Target, a thioesterase from a Bacteroidota bacterium: MISSETQIRVLYAHTDTMGVVSNVRYLEYFEAGRNELLRKIGFPYPEMEKENIALPVIEANIKYISTAKYDDIITIKSEIKDKPTVKIKIFYELSVDKKIITTGYTIHSFINLSTFKPSRPPQRLLNLIKDKT

Starting design, a 70-residue minibinder: GEYEINIRLRFRGDDKKKAKKARKKFRKDLKELLKKSSKKGKKFEKIFKEIEKLAKKHGMYIVGMTIKEH

Predicted complex (target, then binder):
Amino acid sequence: MISSETQIRVLYAHTDTMGVVSNVRYLEYFEAGRNELLRKIGFPYPEMEKENIALPVIEANIKYISTAKYDDIITIKSEIKDKPTVKIKIFYELSVDKKIITTGYTIHSFINLSTFKPSRPPQRLLNLIKDKT
Amino acid sequence: GEYEINIRLRFRGDDKKKAKKARKKFRKDLKELLKKSSKKGKKFEKIFKEIEKLAKKHGMYIVGMTIKEH
Repeated sequence: MISSETQIRVLYAHTDTMGVVSNVRYLEYFEAGRNELLRKIGFPYPEMEKENIALPVIEANIKYISTAKYDDIITIKSEIKDKPTVKIKIFYELSVDKKIITTGYTIHSFINLSTFKPSRPPQRLLNLIKDKT
Repeated sequence: GEYEINIRLRFRGDDKKKAKKARKKFRKDLKELLKKSSKKGKKFEKIFKEIEKLAKKHGMYIVGMTIKEH
């Protein structure tokens, strides 16, 4: 349906004593990709918050294929493949030099901040995704 | 909330007896870790980090993980 790409250069702070990216950092890389995808769609997190919509993570999946190290450039491809319902699933594919190093997904609920109950995807979001597809 | 966690692990050494012992100890320690995490409502990133530390402690590394909150 819609995808985006962004890049992050690996810093020393991202790595362990062996000079490779710590596994937990990949969740942060997923977040960076997700933020850029929502921006490309035209409905970034600050605008969702103005409309009392939160997007908490309810499931995360990561598959580690190979490592990244200091000064590598990680390309983060983020994608929505399925029309959102009360949940939105975002797929991630991370690569270094066009070789895939990590894949995964996150699933988020749509939460109305006034009621703290699950809600349908905002119609604005659905329209924006449709327009970009 | 309650968490469902699926972890794919590999043992760093070649000794099958040591790998079996390490997995058994890891499973015991993981149950205790998840008990504490469930009571405190910890975030995915913190649970993930603690599981990674536990795997390293027992000579293992994570090749895949799924964390789901109910």

The site combined a target strand, from Ile58 to Tyr64, with the preceding Val57 and a helical patch bearing Asn23, Val24 and Leu27. The binder's second strand paired with the target strand through backbone hydrogen bonds, while its second helix lay across both strand and patch. Every structure and outcome here was computed, not measured. Each mutant was made from, and compared with, the best design so far, called the reference.

Mutant 1 changed Glu45 to Leu in the binder's helix and Lys68 to Glu in its strand. The old residues touched target Leu27 and Glu59, respectively. With both applied, predicted binding was reduced. Leu45 lay against target Val24 instead, and Glu68 sat close to target Glu59. Repulsion between these glutamates was a plausible cause, though neither mutation was tested alone.

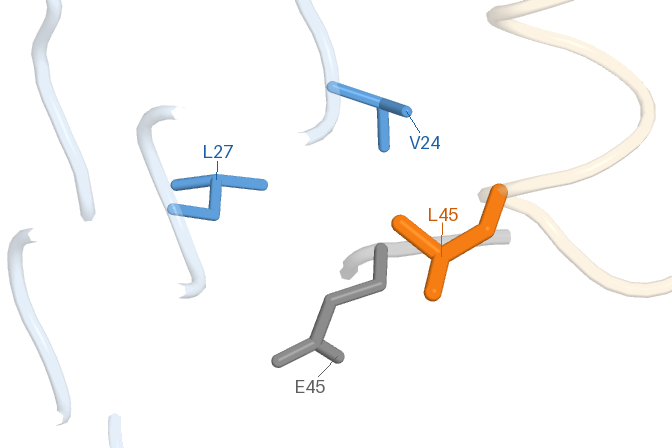
Glu45 to Leu beside target Val24 and Leu27, with the old side chain gray, the new one orange and target residues blue. Throughout, dashed lines are the polar contacts of just the one model drawn; the text counts only contacts that most of the models share.

Mutant 2 changed Glu52 to Lys. This helix glutamate packed against target Asn23 and hydrogen-bonded to its side chain and backbone. Basically, the mutation pushed predicted binding far downward. The binder could no longer be placed reliably, so lost hydrogen bonds and a poorly suited positive charge remained only possible explanations.

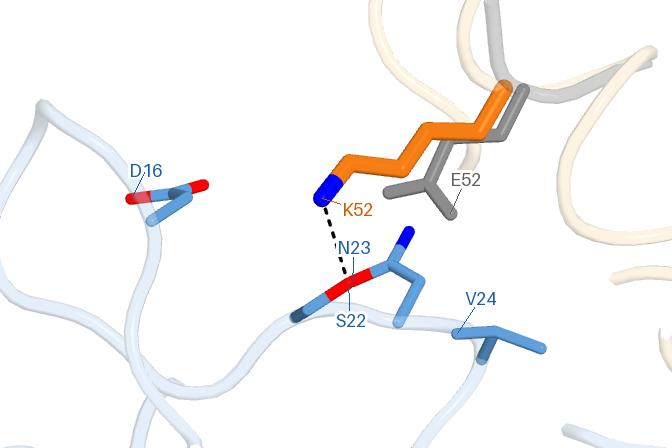
Glu52 to Lys, with target Asp16, Ser22, Asn23 and Val24.

Mutant 3 changed Gly64 to Pro in the binder's strand, where glycine only grazed target Ile62, Lys63 and Tyr64. The mutation was predicted to make a far looser binder. No dependable bound structure emerged. Proline restricts the backbone and lacks an amide hydrogen, so it probably distorted the pairing strand.

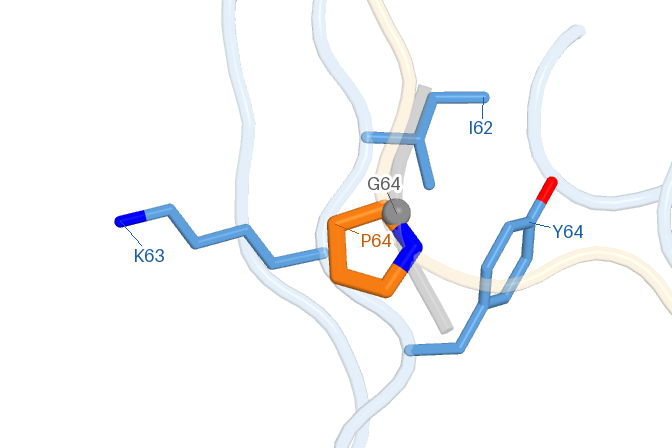
Gly64 to Pro, with target Ile62, Lys63 and Tyr64.

Mutant 4 changed binder Ile62, which rested on target Tyr64, to Gly. Comment on this mutation: it seemed to hurt modelled binding. Gly62 hardly reached target Asn23 and Tyr64. The loss of a nonpolar side chain likely cost packing and may have loosened the strand.

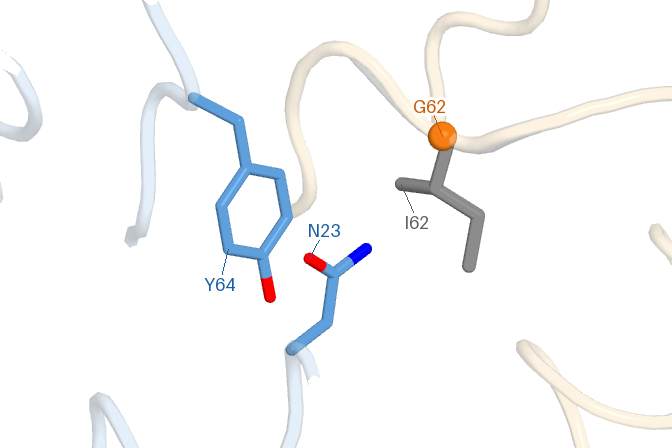
Binder Ile62 to Gly, with target Asn23 and Tyr64.

Mutant 5 changed Phe48 to His and Met65 to Tyr. Phe48 reached from the helix to target Asn23, Val24, Leu27, Ile62 and Tyr64, while Met65 paired with the backbone of target Ile62. Relative to the reference, computed binding deteriorated sharply. His48 hydrogen-bonded to target Tyr64 but left target Leu27 and Ile62. Tyr65 kept the pairing and added contacts along the target strand. Poorer cover of the hydrophobic patch may have outweighed these additions, although the bulky tyrosine could also have been responsible.

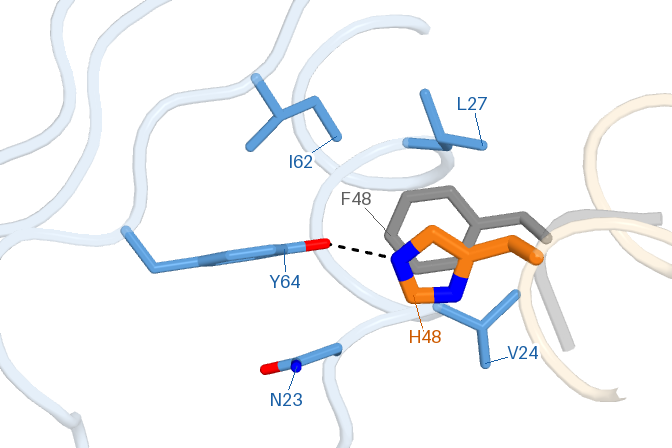
Phe48 to His, with target Asn23, Val24, Leu27, Ile62 and Tyr64.

Mutant 6 changed Ile67 to Val and Glu69 to Gln, at positions paired with target Ala60 and Ile58. The binder carrying both roughly matched the reference in predicted binding and was not kept. Both backbone hydrogen bonds survived, probably because such conservative changes left the strand's shape intact.

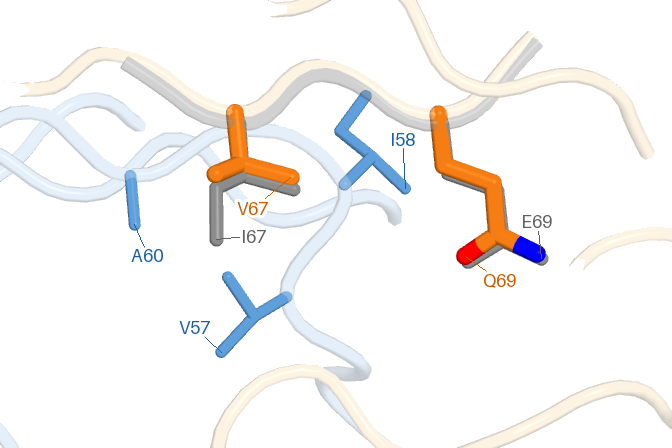
Ile67 to Val and Glu69 to Gln, with target Val57, Ile58 and Ala60.

Mutant 7 changed Gly64, which had little contact with the target strand, to Glu. With this applied, predicted binding was enhanced, and the mutant became the reference. Glu64 hydrogen-bonded to target Asn61 and lay against target Lys63. An acidic side chain likely suited these polar and basic neighbours, and replacing glycine may have steadied the strand without proline's distortion.

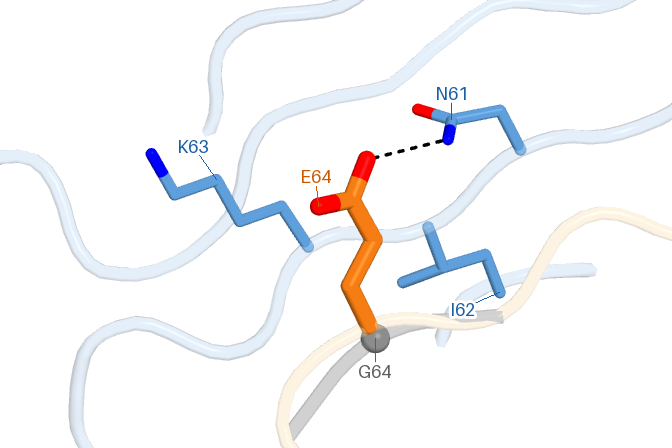
Gly64 to Glu, with target Asn61, Ile62 and Lys63.

Mutant 8 changed Phe44 to Val and Glu52 to Asn, both in the helix. Phe44 covered target Val57 through Ala60, and Glu52 hydrogen-bonded to the backbone of target Asn23 and Val24. The pair pushed predicted binding upward, and both were carried forward. Val44 retained target Val57 and Ile58, while Asn52 made only glancing contacts. Elsewhere, binder Glu45 reached target Val57, and binder Lys49 formed a salt bridge with target Glu28. Smaller side chains may have let the helix settle better, but neither mutation could be credited alone.

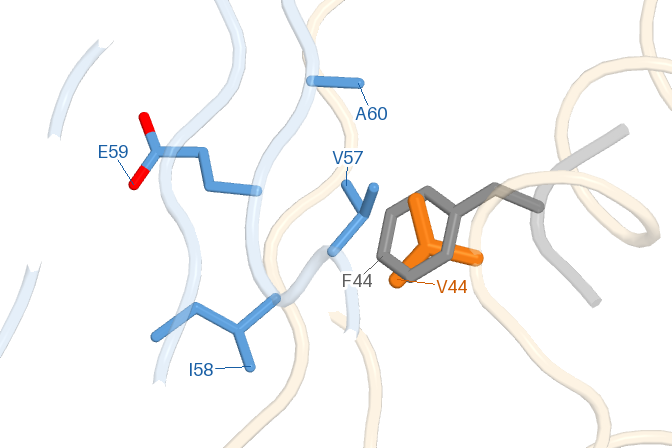
Phe44 to Val, with target Val57 through Ala60.

Mutant 9 changed binder Ile62 to Val and Ile67 to Leu. The former touched target Tyr64, and the latter paired with target Ala60. Together they were predicted to make a tighter binder, which became the reference. Both positions kept the same contacts, leaving the gain unexplained.

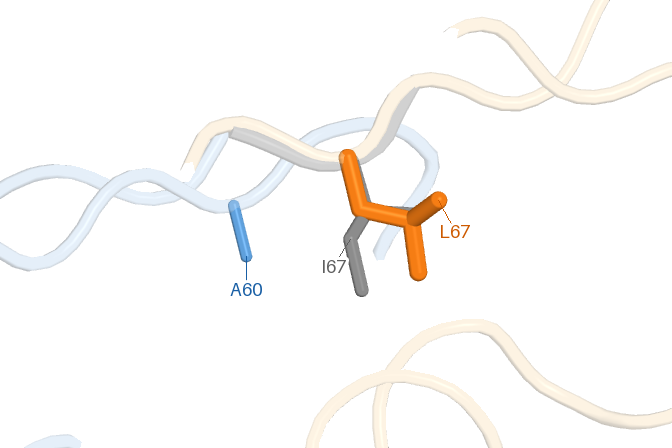
Ile67 to Leu, with target Ala60.

Mutant 10 changed Phe48 to Ile and Lys56 to Asp. Phe48 now sat on target Leu27, Ala60 and Ile62, and Lys56, further along the helix, formed a salt bridge with target Asp16. Comment on the pair: it seemed not to matter for modelled binding, and the reference stayed. Ile48 retained only target Leu27, Asp56 had no stable partner, and binder Glu45 gained a salt bridge with target Arg34. A smaller hydrophobic residue apparently sufficed at position 48.

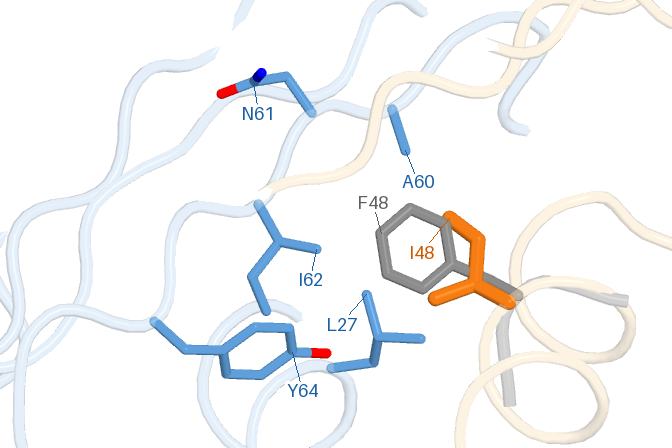
Phe48 to Ile, with target Leu27, Ala60, Ile62 and Tyr64.

Mutant 11 combined Phe48 to Ile, over the same hydrophobic patch, with Val63 to Ile, at a position paired with target Tyr64. Computed binding persisted essentially unchanged, and neither mutation was kept. Ile63 preserved the backbone bond, and Ile48 again touched only target Leu27, suggesting that an aromatic ring was dispensable.

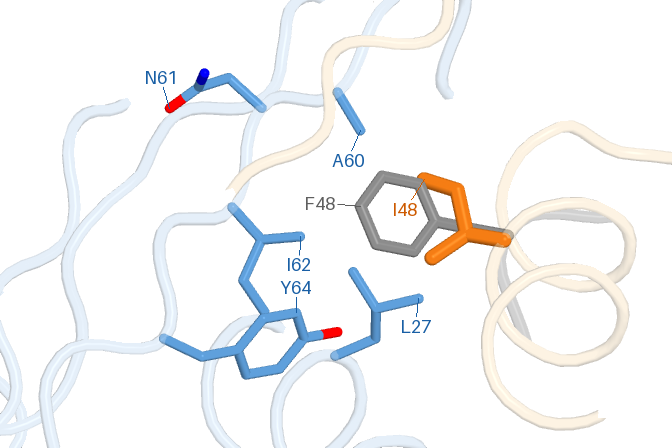
Phe48 to Ile, with target Leu27, Ala60, Asn61, Ile62 and Tyr64.

Mutant 12 changed Leu67, the backbone partner of target Ala60, to Glu. This binder fell far short of the reference in predicted binding. The backbone bond remained, but binder Val44 lost target Val57 and Ile58, and binder Glu45 also lost target Val57. A charge in these nonpolar surroundings probably disturbed the seating of the neighbouring helix.

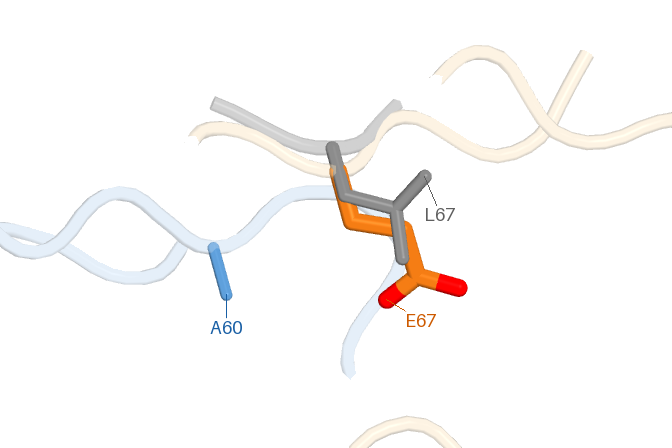
Leu67 to Glu, with target Ala60.

Mutant 13 changed Glu45 to Ala and Phe48 to Glu. Glu45 touched target Leu27 and Val57, and Phe48 touched target Leu27, Ala60 and Ile62. With both applied, expected binding was greatly reduced. Ala45 scarcely reached target Leu27. Glu48 still met target Leu27 and Ile62 and hydrogen-bonded to target Tyr64. Burying a carboxylate against hydrophobic residues was likely costly, and the lost packing at position 45 may have contributed.

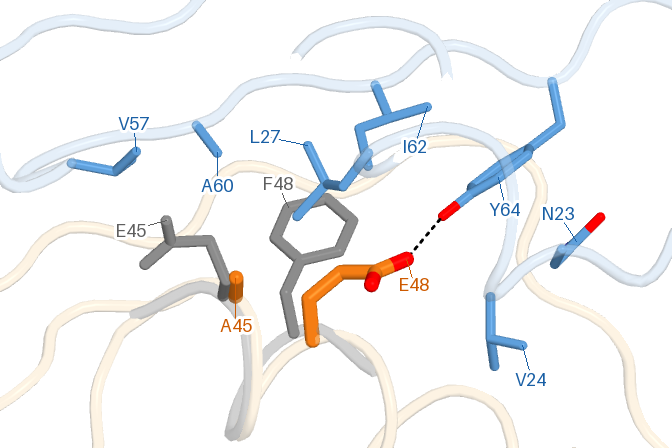
Phe48 to Glu and Glu45 to Ala, with target Leu27, Val57, Ile62 and Tyr64.

Mutant 14 changed Val44 to Ile and Leu67 to Tyr. Val44 rested on target Val57 and Ile58, and Leu67 paired with target Ala60. The two drove predicted binding steeply downward. Tyr67 kept the pairing, but Ile44 only brushed the target. Binder Phe48 lost target Ala60, and the salt bridge from binder Lys49 to target Glu28 disappeared. Extra bulk at either position may have displaced the helix.

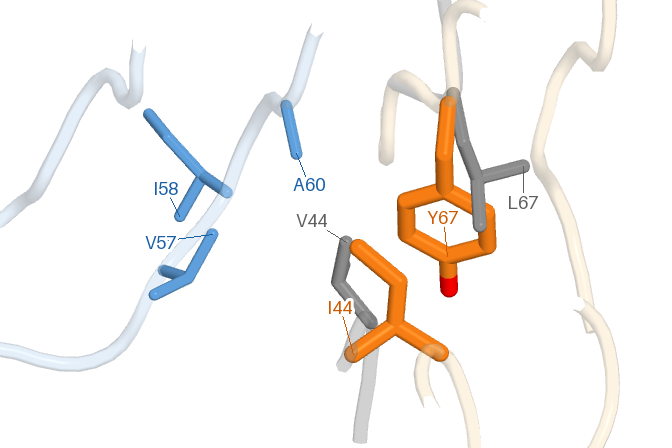
Leu67 to Tyr and Val44 to Ile, with target Val57, Ile58 and Ala60.

Mutant 15 changed Lys56, the salt-bridge partner of target Asp16, to Glu. The binder was predicted to be neither appreciably tighter nor looser, so the reference stood. Glu56 skimmed target Ser22 and Asn23, and binder Lys49 gained contact with target Leu27. The lost bridge apparently contributed little, as is common for ion pairs exposed to water.

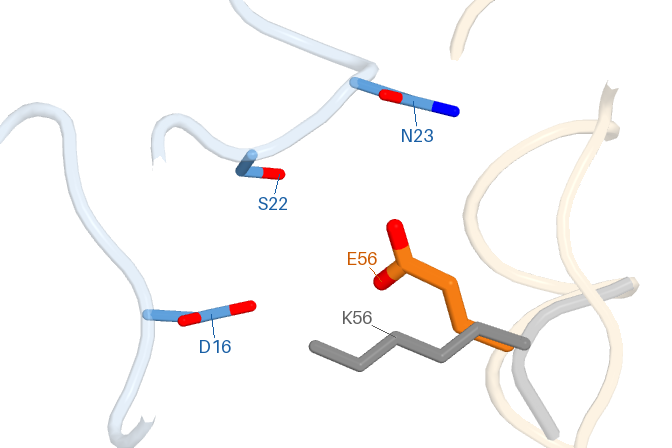
Lys56 to Glu, with target Asp16, Ser22 and Asn23.

Mutant 16 changed Phe48 to Tyr and Asn52 to Phe. Phe48 covered the hydrophobic patch, while Asn52 by now touched target Asn23 and hydrogen-bonded to target Tyr64. Comment on these mutations: they seemed to hurt modelled binding. Tyr48 kept the packing and added a hydrogen bond to the backbone of target Ile62. Phe52 lay on target Asn23, Val24 and Tyr64, but binder Glu45 and Lys53 lost target Leu27 and Val24, respectively. Crowding, or the loss of the asparagine's hydrogen bond, could have been the cause.

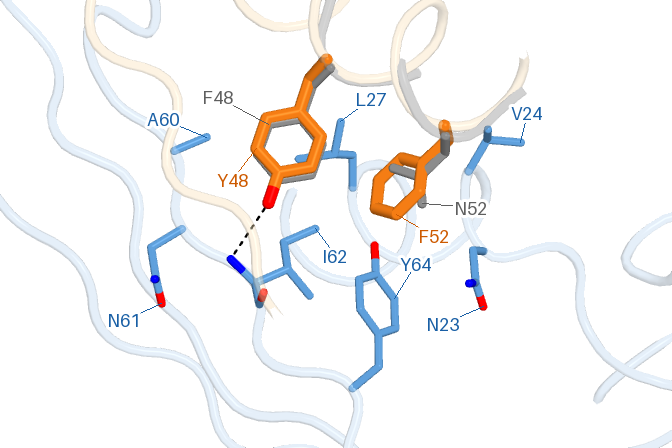
Phe48 to Tyr and Asn52 to Phe, with target Asn23, Val24, Leu27, Ile62 and Tyr64.

Mutant 17 changed Lys46 to Gln and Lys56 to Asp. Lys46 had no lasting target contact, and Lys56 bridged to target Asp16. Relative to the reference, computed binding stayed about level, and the pair was not adopted. Neither new residue engaged the target consistently, again suggesting that this bridge was expendable.

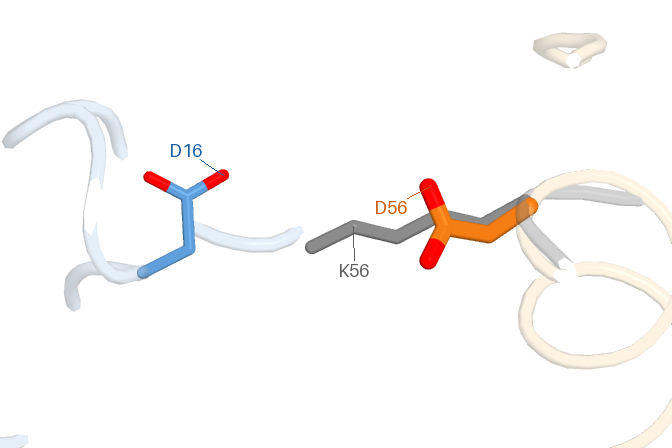
Lys56 to Asp, with target Asp16.

Mutant 18 changed Val44, which touched target Val57 and Ile58, to Ala, and Lys56, the partner of target Asp16, to Phe. This binder underperformed the reference in predicted binding. Ala44 only grazed target Val57, and Phe56 settled on target Met18. Since position 56 had tolerated other replacements, lost packing at position 44 was the likelier cause, though unproven.

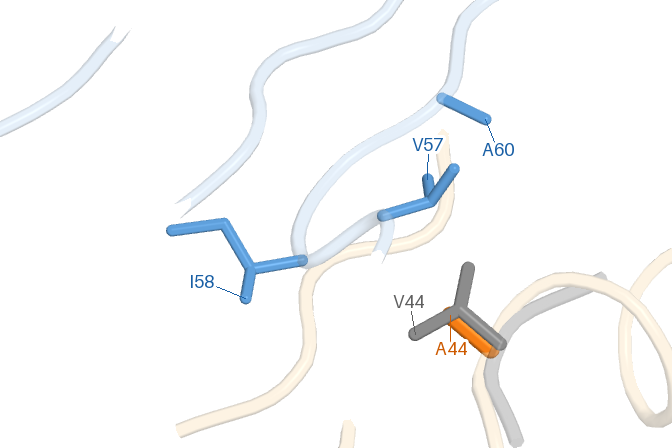
Val44 to Ala, with target Val57, Ile58 and Ala60.

The best design overall was mutant 9, predicted to bind far better than the start, with a confidently modelled interface. It carried Phe44 to Val, Glu52 to Asn, Ile62 to Val, Gly64 to Glu and Ile67 to Leu.

Final sequence: GEYEINIRLRFRGDDKKKAKKARKKFRKDLKELLKKSSKKGKKVEKIFKEINKLAKKHGMYVVEMTLKEH

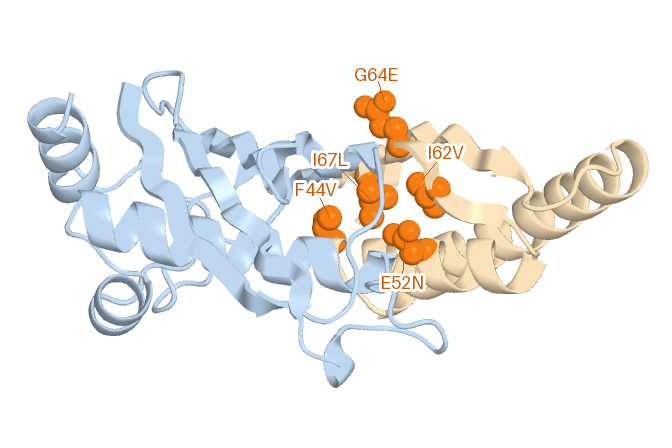
The final complex, with the target pale blue, the binder pale orange and side chains that differ from the start as orange spheres.

The predictions favored a binder strand whose positions 63, 65, 67 and 69 paired with the backbone of target Tyr64, Ile62, Ala60 and Ile58. Along it, they favored Val or Ile at 62, Glu at 64 facing target Asn61 and Lys63, and a moderate aliphatic residue such as Leu at 67. On the binder's helix, they favored hydrophobic Phe or Ile at 48 over target Leu27, and the combination of compact Val at 44 with small, polar Asn at 52. Either charge was tolerated at 56. The single changes to avoid were Lys at 52, Gly at 62, Pro at 64 and Glu at 67. With less certainty, because they came in pairs, the predictions also disfavored Ala or Ile at 44, Leu or Ala at 45, His, Glu or Tyr at 48, aromatic residues at 52, 65 and 67, and an acid at 68 beside target Glu59.